# Fitting a helical minibinder to acetolactate synthase

A tryptophan on one strand of the target offers a broad aromatic surface, with hydrophobic, polar and charged side chains nearby. The target is acetolactate synthase from Pseudooceanicola, possibly just one domain of it, and the binder is a three-helix protein of 65 residues.

Target sequence: MKGATTFVAATGALIAAATTAWGQEEAPAVPSGFVLVRQEVLEETQPDGTLWIRLRYVSPGITRDDYASVTGDFEALCRTDALAYEPATPAPAAQAVISISSSPVSFGTAAPEVTQFFEVFSLEDGDCIWEAF

Starting binder: QGEIIASRFSKLIEKIEKEGASAKSMSLLRLYYGEFSLAIEVSEDEELISAFDRYEKRALKLFAQ

Predicted complex (target, then binder):
């Protein structure tokens, strides 16, 4: 007789629906008021074994004149997204590179038509230390 | 943003030359060297390219230490 092929996922156990997938959603609100979309996080182990993370965001409305307007956004994103990020690499992140671009650009691609800004932070004791000089 | 990168690169080189290198400062130098190299790859800004040429030699010297 006809068999109904039923995928029975009768798992009554607690399934932690932790959405740790990063990218394609809006970032937390930032002081500038620009709307940022998370693009991706890249993980880079340095020669000394420390881990860098690169949090890459897109905001289509930014132009090269907006750097001063978005300066505070980098620190805010560090304190929200960077500090909360759980690396896939089994090492704590030591530094975060936070970038905002006017369109999604592959890392390492020269894109002269795209506005890109970035800032670097050290992640120490649950805090973001901006490496300004 | 090419100008910002160049400013950060040159200031970092000067800081390392004055105060000495650390693991953190050398990691930052590698980052900004890569960003500057990428920025000038497609640039027509002669002043930016000239700045890269001047500071690249100093950066390479620091990397060799």
């Amino acid at each position: 007789m006809k068999g109904a092929t039923t995928f029975v996922a009768a798992t009554g156990a607690l399934i932690a629906a932790a959405t740790t997938a990063w990218g394609q959603e809006e970032a937390p609100a930032v002081p500038s008021g620009f709307v940022l979309v998370r693009q991706e996080v890249l993980e880079e182990t340095q020669p000394d074994g420390t881990l860098w993370i690169r949090l890459r965001y897109v905001s289509p409305g930014i132009t090269r004149d907006d750097y001063a307007s978005v300066t505070g956004d980098f620190e805010a994103l560090c304190r929200t997204d960077a500090l909360a990020y759980e690396p896939a690499t089994p090492a704590p992140a030591a530094q975060a590179v936070i970038s905002i671009s006017s369109s999604p650009v592959s890392f390492g691609t020269a894109a002269p038509e795209v506005t890109q800004f970035f800032e670097v932070f050290s992640l120490e004791d649950g805090d973001c230390i901006w490496e300004a000089f | 943003q090419g100008e910002i990168i160049a400013s950060r690169f040159s200031k970092l080189i000067e800081k390392i030359e004055k105060e000495g290198a650390s693991a953190k400062s050398m990691s930052l130098l590698r980052l900004y060297y890569g960003e500057f190299s990428l920025a000038i790859e497609v640039s027509e800004d002669e002043e930016l390219i000239s700045a890269f040429d001047r500071y690249e030699k100093r950066a390479l010297k620091l990397f060799a230490q």

Every structure and every change in binding described here is computed, and none is confirmed by measurement. Each variant is compared with the baseline, the best design so far, and all replacements are in the binder.

## The strands and the binder's outer face

Problem: What is the likely effect of R8Y with S27L?

Solution: Likely a large loss in binding, so the baseline stays. In helix 1, the binder's Arg8 hydrogen-bonds to target Tyr67, forms a salt bridge with Glu119 and rests against Phe133. In helix 2, the binder's Ser27 touches target Trp52. The variant cannot be placed reliably on the target. Tyrosine lacks the charge for that salt bridge, a plausible cause, although the bulkier leucine may contribute.

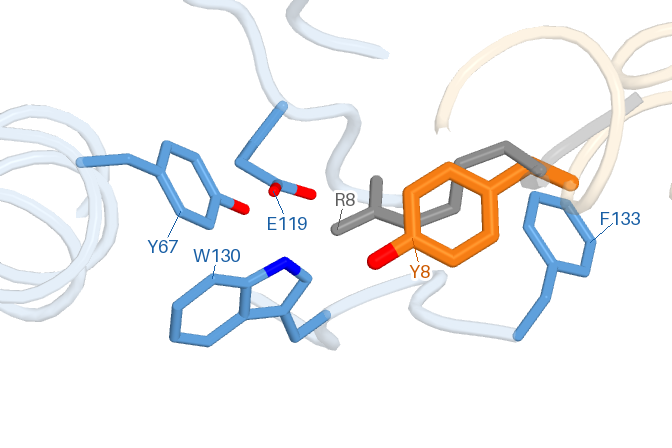
R8Y beside target Tyr67, Glu119, Trp130 and Phe133, with the old side chain gray, the new one orange and the target's residues blue. Dashes in these pictures mark polar contacts in a single prediction; some don't hold up in repeat predictions, and the text doesn't count them.

Problem: Do D53E, K57E and A64S hurt the binder's binding?

Solution: No, predicted binding is essentially unchanged, and the baseline is kept. All three sit in helix 3 and have no lasting contact with the target before or after, which probably explains why even a charge reversal is tolerated.

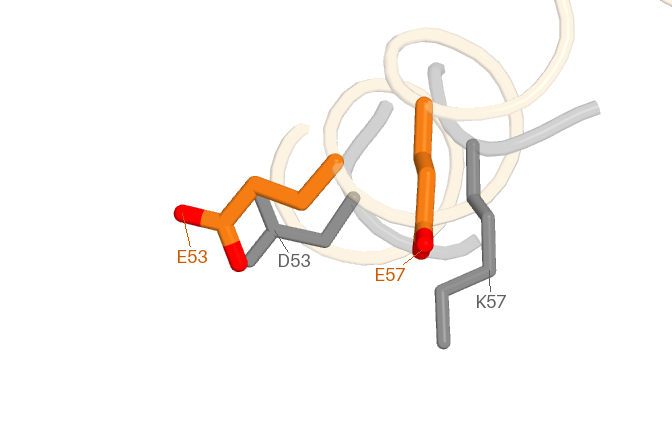
D53E and K57E, with no target residue near enough to draw.

Problem: Does the L28F, E35K variant enhance binding to the target?

Solution: No, it sharply reduces predicted binding and is dropped. In helix 2, the binder's Leu28 lies against target Val120 and Glu131, while its Glu35 pairs with target Arg54 and touches Phe118. No dependable binding arrangement emerges for the variant. Lysine would bring a positive charge up to the arginine, and phenylalanine may crowd the leucine's space.

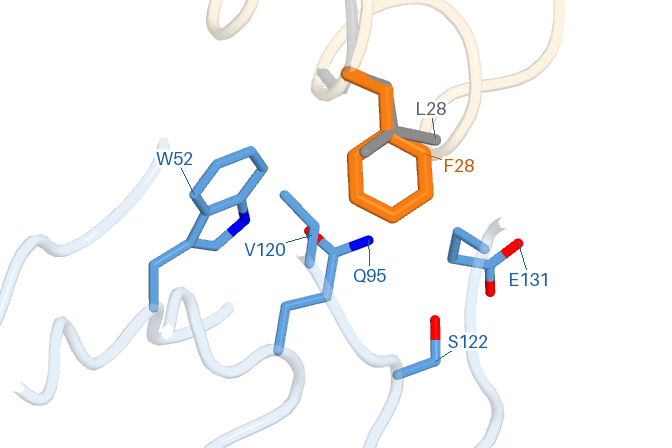
L28F, laid onto the baseline's pose, with target Trp52, Gln95, Val120, Ser122 and Glu131.

## The loops at the rim

Problem: What is the likely effect of A23P, E41Q and Y55L?

Solution: Likely a gain in binding, and this variant becomes the baseline. The binder's Ala23 and Glu41 only graze target Asp48 and Ala110, respectively, whereas Pro23 and Gln41 settle against them. Position 55, in helix 3, stays clear of the target. Elsewhere, binder Lys11 gains a hydrogen bond to the backbone of target Phe133, and binder Ser27 gains one to Gln46. Binder Lys24 loses its salt bridge to target Glu124, and binder Leu28 leaves Glu131. Proline suits the first turn of a helix and may steady helix 2, but no replacement can be credited alone.

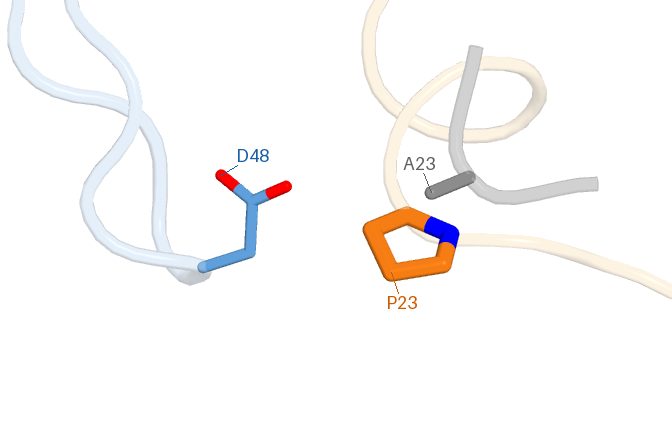
A23P next to target Asp48.

Problem: Do P23T and V42I hurt binding?

Solution: Yes, they are predicted to hurt it, so the baseline stands. The binder's Thr23 merely brushes target Asp48, while its Ile42 meets target Ala110 and Pro112 just as valine does. The hydrogen bonds gained in the previous variant disappear, although binder Lys24 regains target Glu124 and binder Ser27 now bonds to Trp52. The looser fit at position 23 suggests that proline is useful there, without clearing the isoleucine.

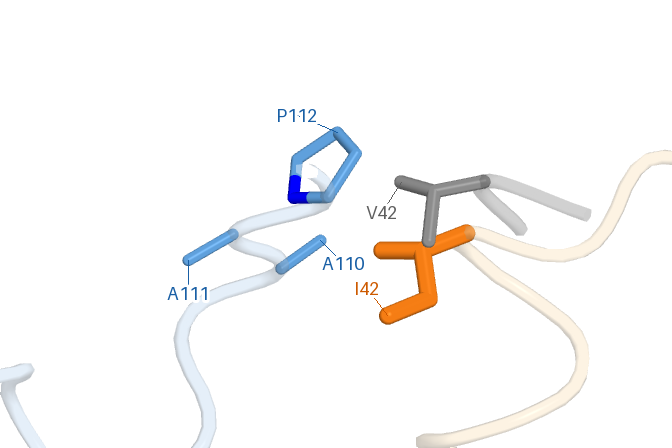
V42I beside target Ala110, Ala111 and Pro112.

Problem: Does the Q1N, A39V variant enhance binding?

Solution: Yes, it enhances predicted binding and becomes the baseline. At the binder's N-terminus, Gln1 rests against target Phe117, while the shorter Asn1 only skims Gln116. Position 39, in helix 2, has no persistent target contact as either alanine or valine. The contacts do not explain this gain.

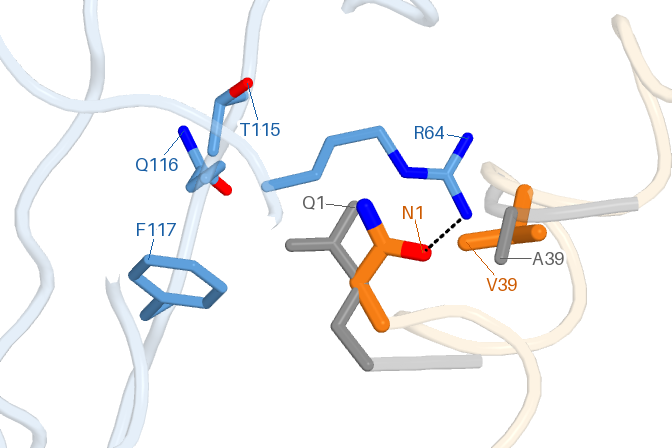
Q1N and A39V with target Arg64, Thr115, Gln116 and Phe117.

## Around the central hydrophobic patch

Problem: What is the likely effect of R8Y, L28M and Y32H?

Solution: Likely a large loss in binding, and the baseline is unchanged. In the baseline, binder Leu28 touches target Trp52 and Val120, and binder Tyr32 lies against Phe118 and Phe133. The variant's position on the target is uncertain. Histidine offers the phenylalanines a smaller, more polar ring, methionine is more flexible than leucine, and Tyr8 again cannot pair by charge with target Glu119. Any of these could matter.

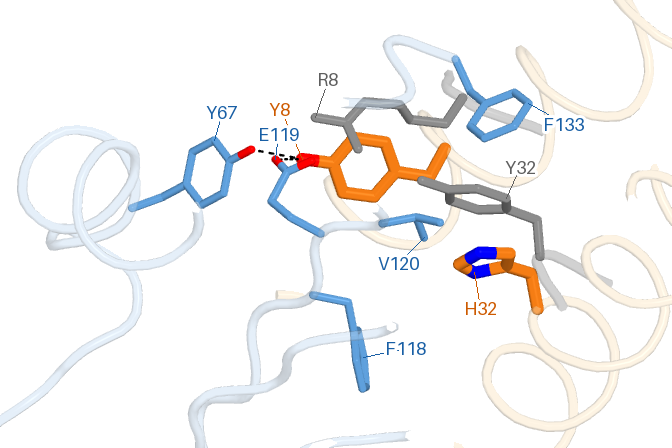
R8Y and Y32H among target Tyr67, Phe118, Glu119, Val120 and Phe133.

Problem: Do R8W, L31H and E35L hurt binding?

Solution: Yes, they are predicted to hurt it badly, and the variant is set aside. The binder's Leu31, midway along helix 2, nestles among target Trp52, Val97, Phe118 and Val120. No trustworthy model of the complex results. Histidine is probably too polar for that patch, and the other replacements remove the charges that pair with target Glu119 and Arg54.

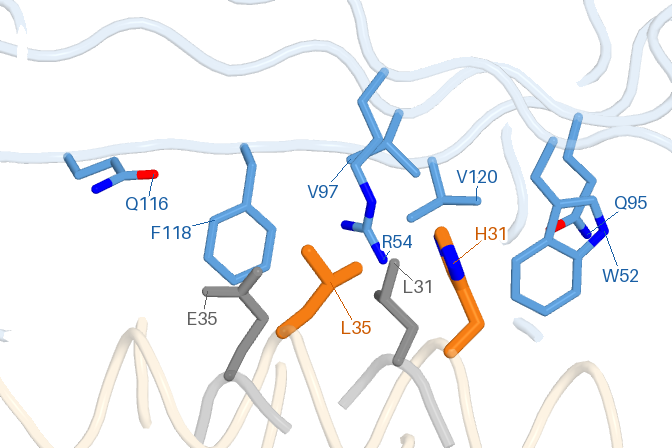
L31H and E35L with target Trp52, Arg54, Val97, Phe118 and Val120.

Problem: Does the R30F, L31F variant enhance binding?

Solution: No, it greatly reduces predicted binding, so the baseline holds. The binder's Arg30 leans on target Pro47, a contact that Phe30 gives up. Binder Phe31 keeps the leucine's neighbors and also reaches target Arg54. At the rim, binder Pro23, Ser27 and Gln41 lose their packing against target Asp48, Gln46 and Ala110, respectively, though binder Lys24 regains Glu124. The larger ring may shift helix 2, or the arginine may be missed.

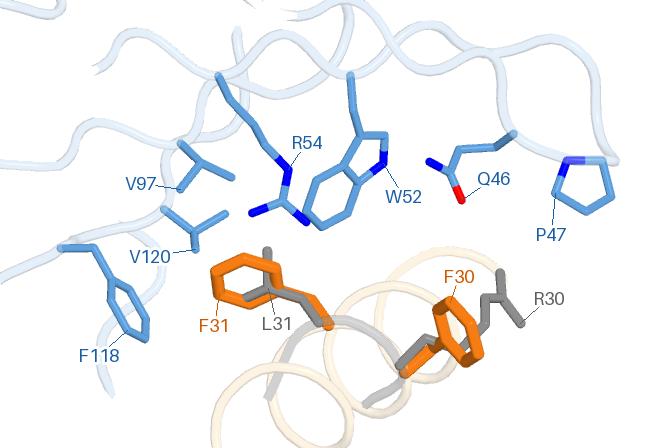
L31F and R30F with target Gln46, Pro47, Trp52, Arg54, Val97, Phe118 and Val120.

Problem: What is the likely effect of S22T with K61A?

Solution: Likely no real change in binding, and neither is carried forward. Position 22 lies in the binder's loop before helix 2, and position 61 in helix 3. Neither the old nor the new side chains engage the target steadily, which fits the outcome.

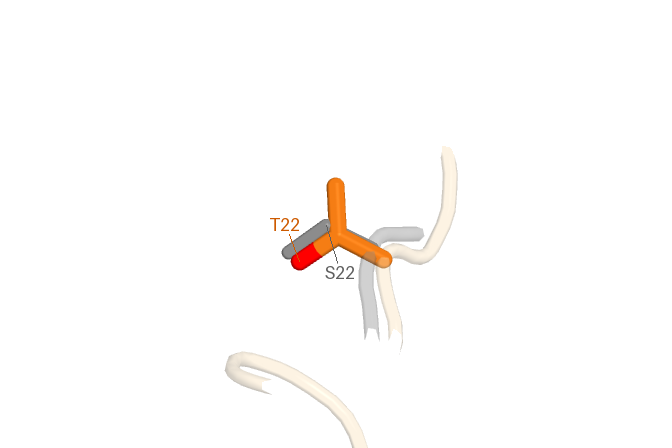
S22T, with no target residue close enough to show.

Problem: Do L12A and L31M hurt binding?

Solution: Yes, the predicted loss is large, and the baseline remains. The binder's Ala12, in helix 1, still touches target Phe133, but with less nonpolar surface than leucine offers. Binder Met31 keeps target Trp52, Val97 and Val120 and loses Phe118. Binder Lys15 now reaches target Phe133 and binder Lys24 pairs with Glu124, but binder Pro23 leaves Asp48 and binder Ser27 switches its hydrogen bond from Gln46 to Gln95. A small side chain and a flexible one may together loosen the fit.

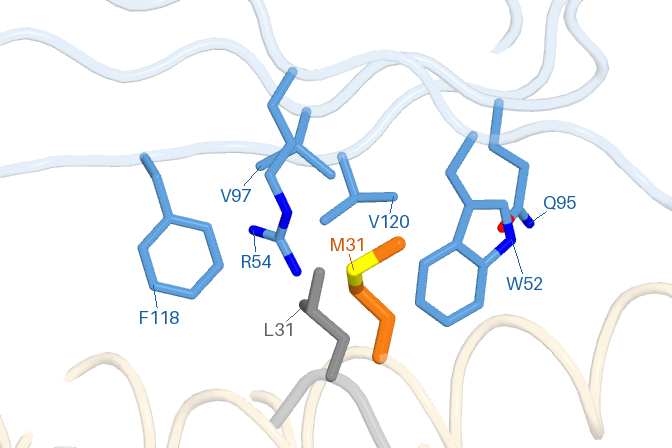
L31M among target Trp52, Arg54, Gln95, Val97, Phe118 and Val120.

Problem: Does the L28F, L38F variant enhance binding?

Solution: No, predicted binding falls steeply, and the variant is discarded. The binder's Leu28 sits against target Trp52 and Val120, and its Leu38, farther along helix 2, against the loop residue Gly108. The variant finds no convincing placement. Rigid rings may be too bulky for these spots, but L28F is never tested alone.

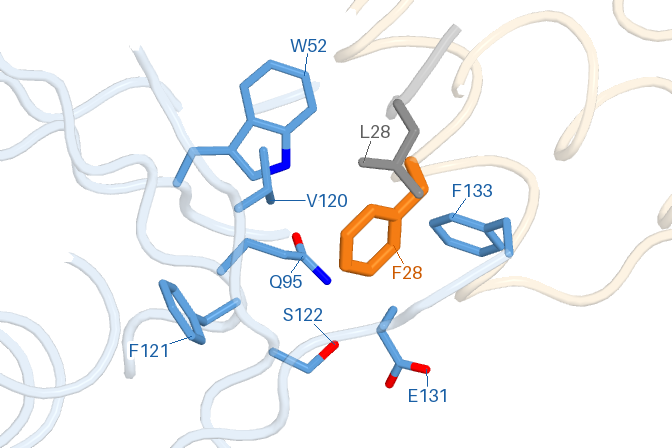
L28F with target Trp52, Gln95, Val120, Ser122, Glu131 and Phe133.

## Around the acidic residues

Problem: What is the likely effect of R8L with P23V?

Solution: Likely a large loss in binding, leaving the baseline in place. The replacements remove the binder's arginine beside target Tyr67 and Glu119 and its proline against Asp48, and the modelled complex becomes unreliable. Tyrosine, tryptophan and leucine at position 8 all accompany this result, suggesting a need for arginine's charge and hydrogen bonding. Valine also favors helices only weakly, so it may share the blame.

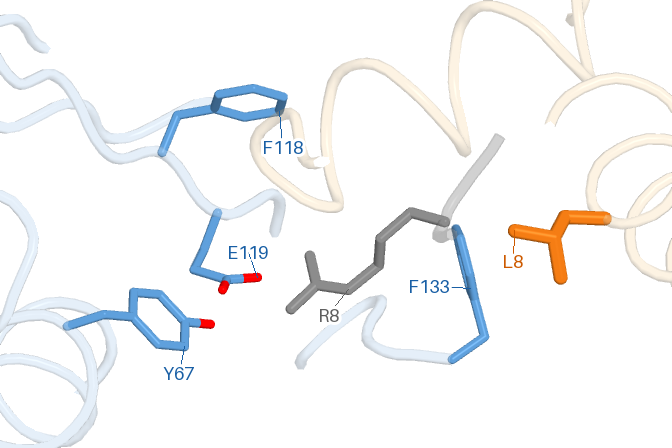
R8L, laid onto the baseline's pose, with target Tyr67, Phe118, Glu119 and Phe133.

Problem: Do S27N and L31I hurt binding?

Solution: No, they are predicted to help, and the variant becomes the baseline. The binder's Ser27 hydrogen-bonds to target Gln46 and touches Trp52, whereas Asn27 rests against Gln46 and hydrogen-bonds to Asp48. Binder Ile31 keeps target Trp52 and Val120, trading Val97 and Phe118 for Gln95. Binder Arg8 exchanges its contact with target Phe133 for a hydrogen bond to the Ala132 backbone. Binder Lys24 swaps target Ser122 for Glu124, and binder Leu28 moves from Trp52 to Glu131. The amide's reach and the compact, branched isoleucine may reseat helix 2, though their shares cannot be separated.

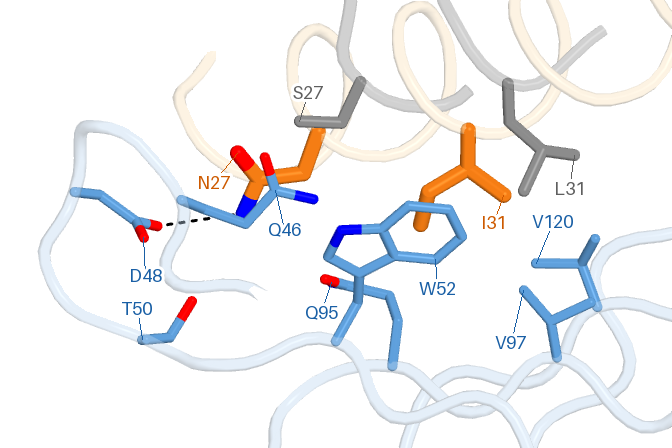
L31I and S27N with target Gln46, Asp48, Trp52, Gln95, Val97 and Val120.

Problem: Does the I4V, K24S variant enhance binding?

Solution: No, it strongly reduces predicted binding, so the baseline is retained. The binder's Lys24 forms salt bridges with target Glu124 and Glu131, while the short, neutral Ser24 holds no contact. In helix 1, binder Ile4 presses against target Tyr67, which the smaller valine hardly reaches. Binder Arg8 also loses its bond to target Ala132, and binder Val42 leaves Ala111. Lost charge pairing and thinner packing are both plausible causes.

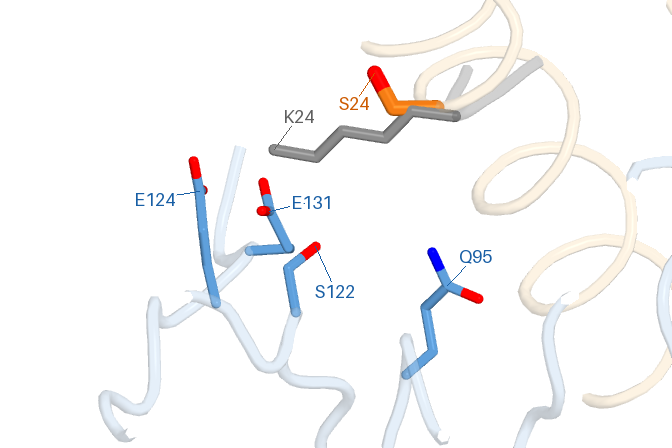
K24S beside target Gln95, Ser122, Glu124 and Glu131.

Problem: What is the likely effect of K24N with L28K?

Solution: Likely a large loss in binding, and the variant is not kept. The binder's Asn24 hydrogen-bonds to target Gln95 and Ser122 in place of the salt bridges. Binder Leu28 lies against target Glu131 and Phe133, but Lys28 meets the nonpolar Val120 and pairs with neither glutamate. Binder Arg8 loses its bond to target Ala132, binder Pro23 leaves Asp48, and binder Ile31 shifts from Gln95 to Val97. Moving the positive charge one helical turn apparently cannot substitute for having it at position 24.

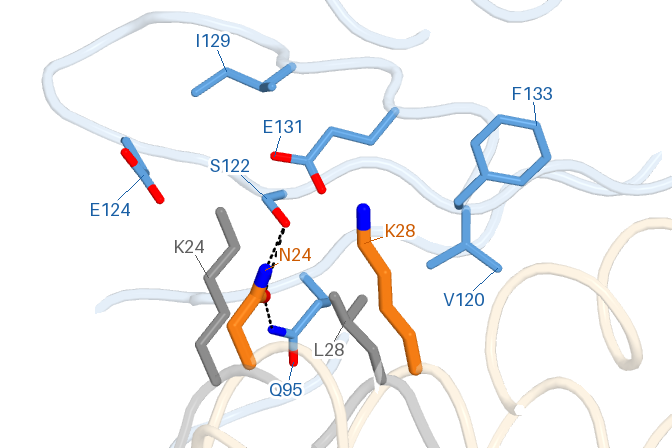
L28K and K24N with target Gln95, Val120, Ser122, Glu124, Glu131 and Phe133.

## The whole interface

The best design carries Q1N, A23P, S27N, L31I, A39V, E41Q and Y55L. It is predicted to bind far better than the starting binder, with a confidently modelled interface.

Final binder: NGEIIASRFSKLIEKIEKEGASPKSMNLLRIYYGEFSLVIQVSEDEELISAFDRLEKRALKLFAQ

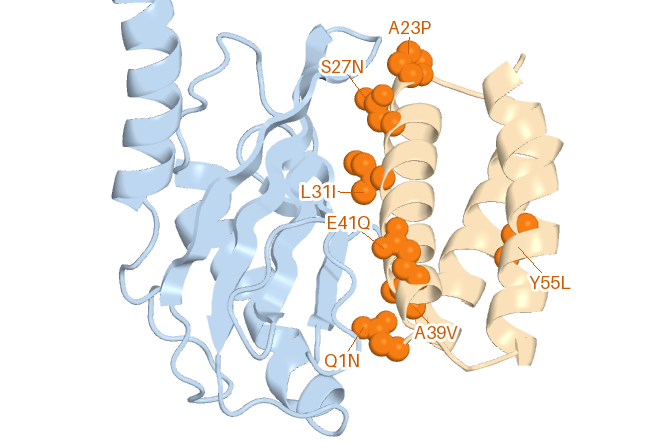
The final complex, with the target pale blue, the binder pale orange and side chains that differ from the start as orange spheres.

Because the replacements come in groups, preferences at individual positions are inferences. The predictions favor a nonpolar center on the binder: a branched aliphatic residue at 31 against target Trp52 and Val120, leucine at 28, and tyrosine at 32 against Phe118 and Phe133. Binder Ile4, Ile5 and Leu12 extend this packing to target Tyr67, Phe118 and Phe133.

Around that center, they favor complementary charges: binder Arg8 for target Glu119, Lys24 for Glu124 and Glu131, and Glu35 for Arg54. At the rim, they favor binder Pro23 and Asn27 beside target Asp48, Arg30 beside Gln46 and Pro47, and Leu38 and Val42 along the loop from Phe107 to Pro112. The binder's helix 3 appears tolerant where tested.

The predictions argue against neutralizing or reversing the paired charges, shrinking the binder's Ile4 or Leu12, and putting aromatic, polar or long flexible side chains at positions 28 and 31.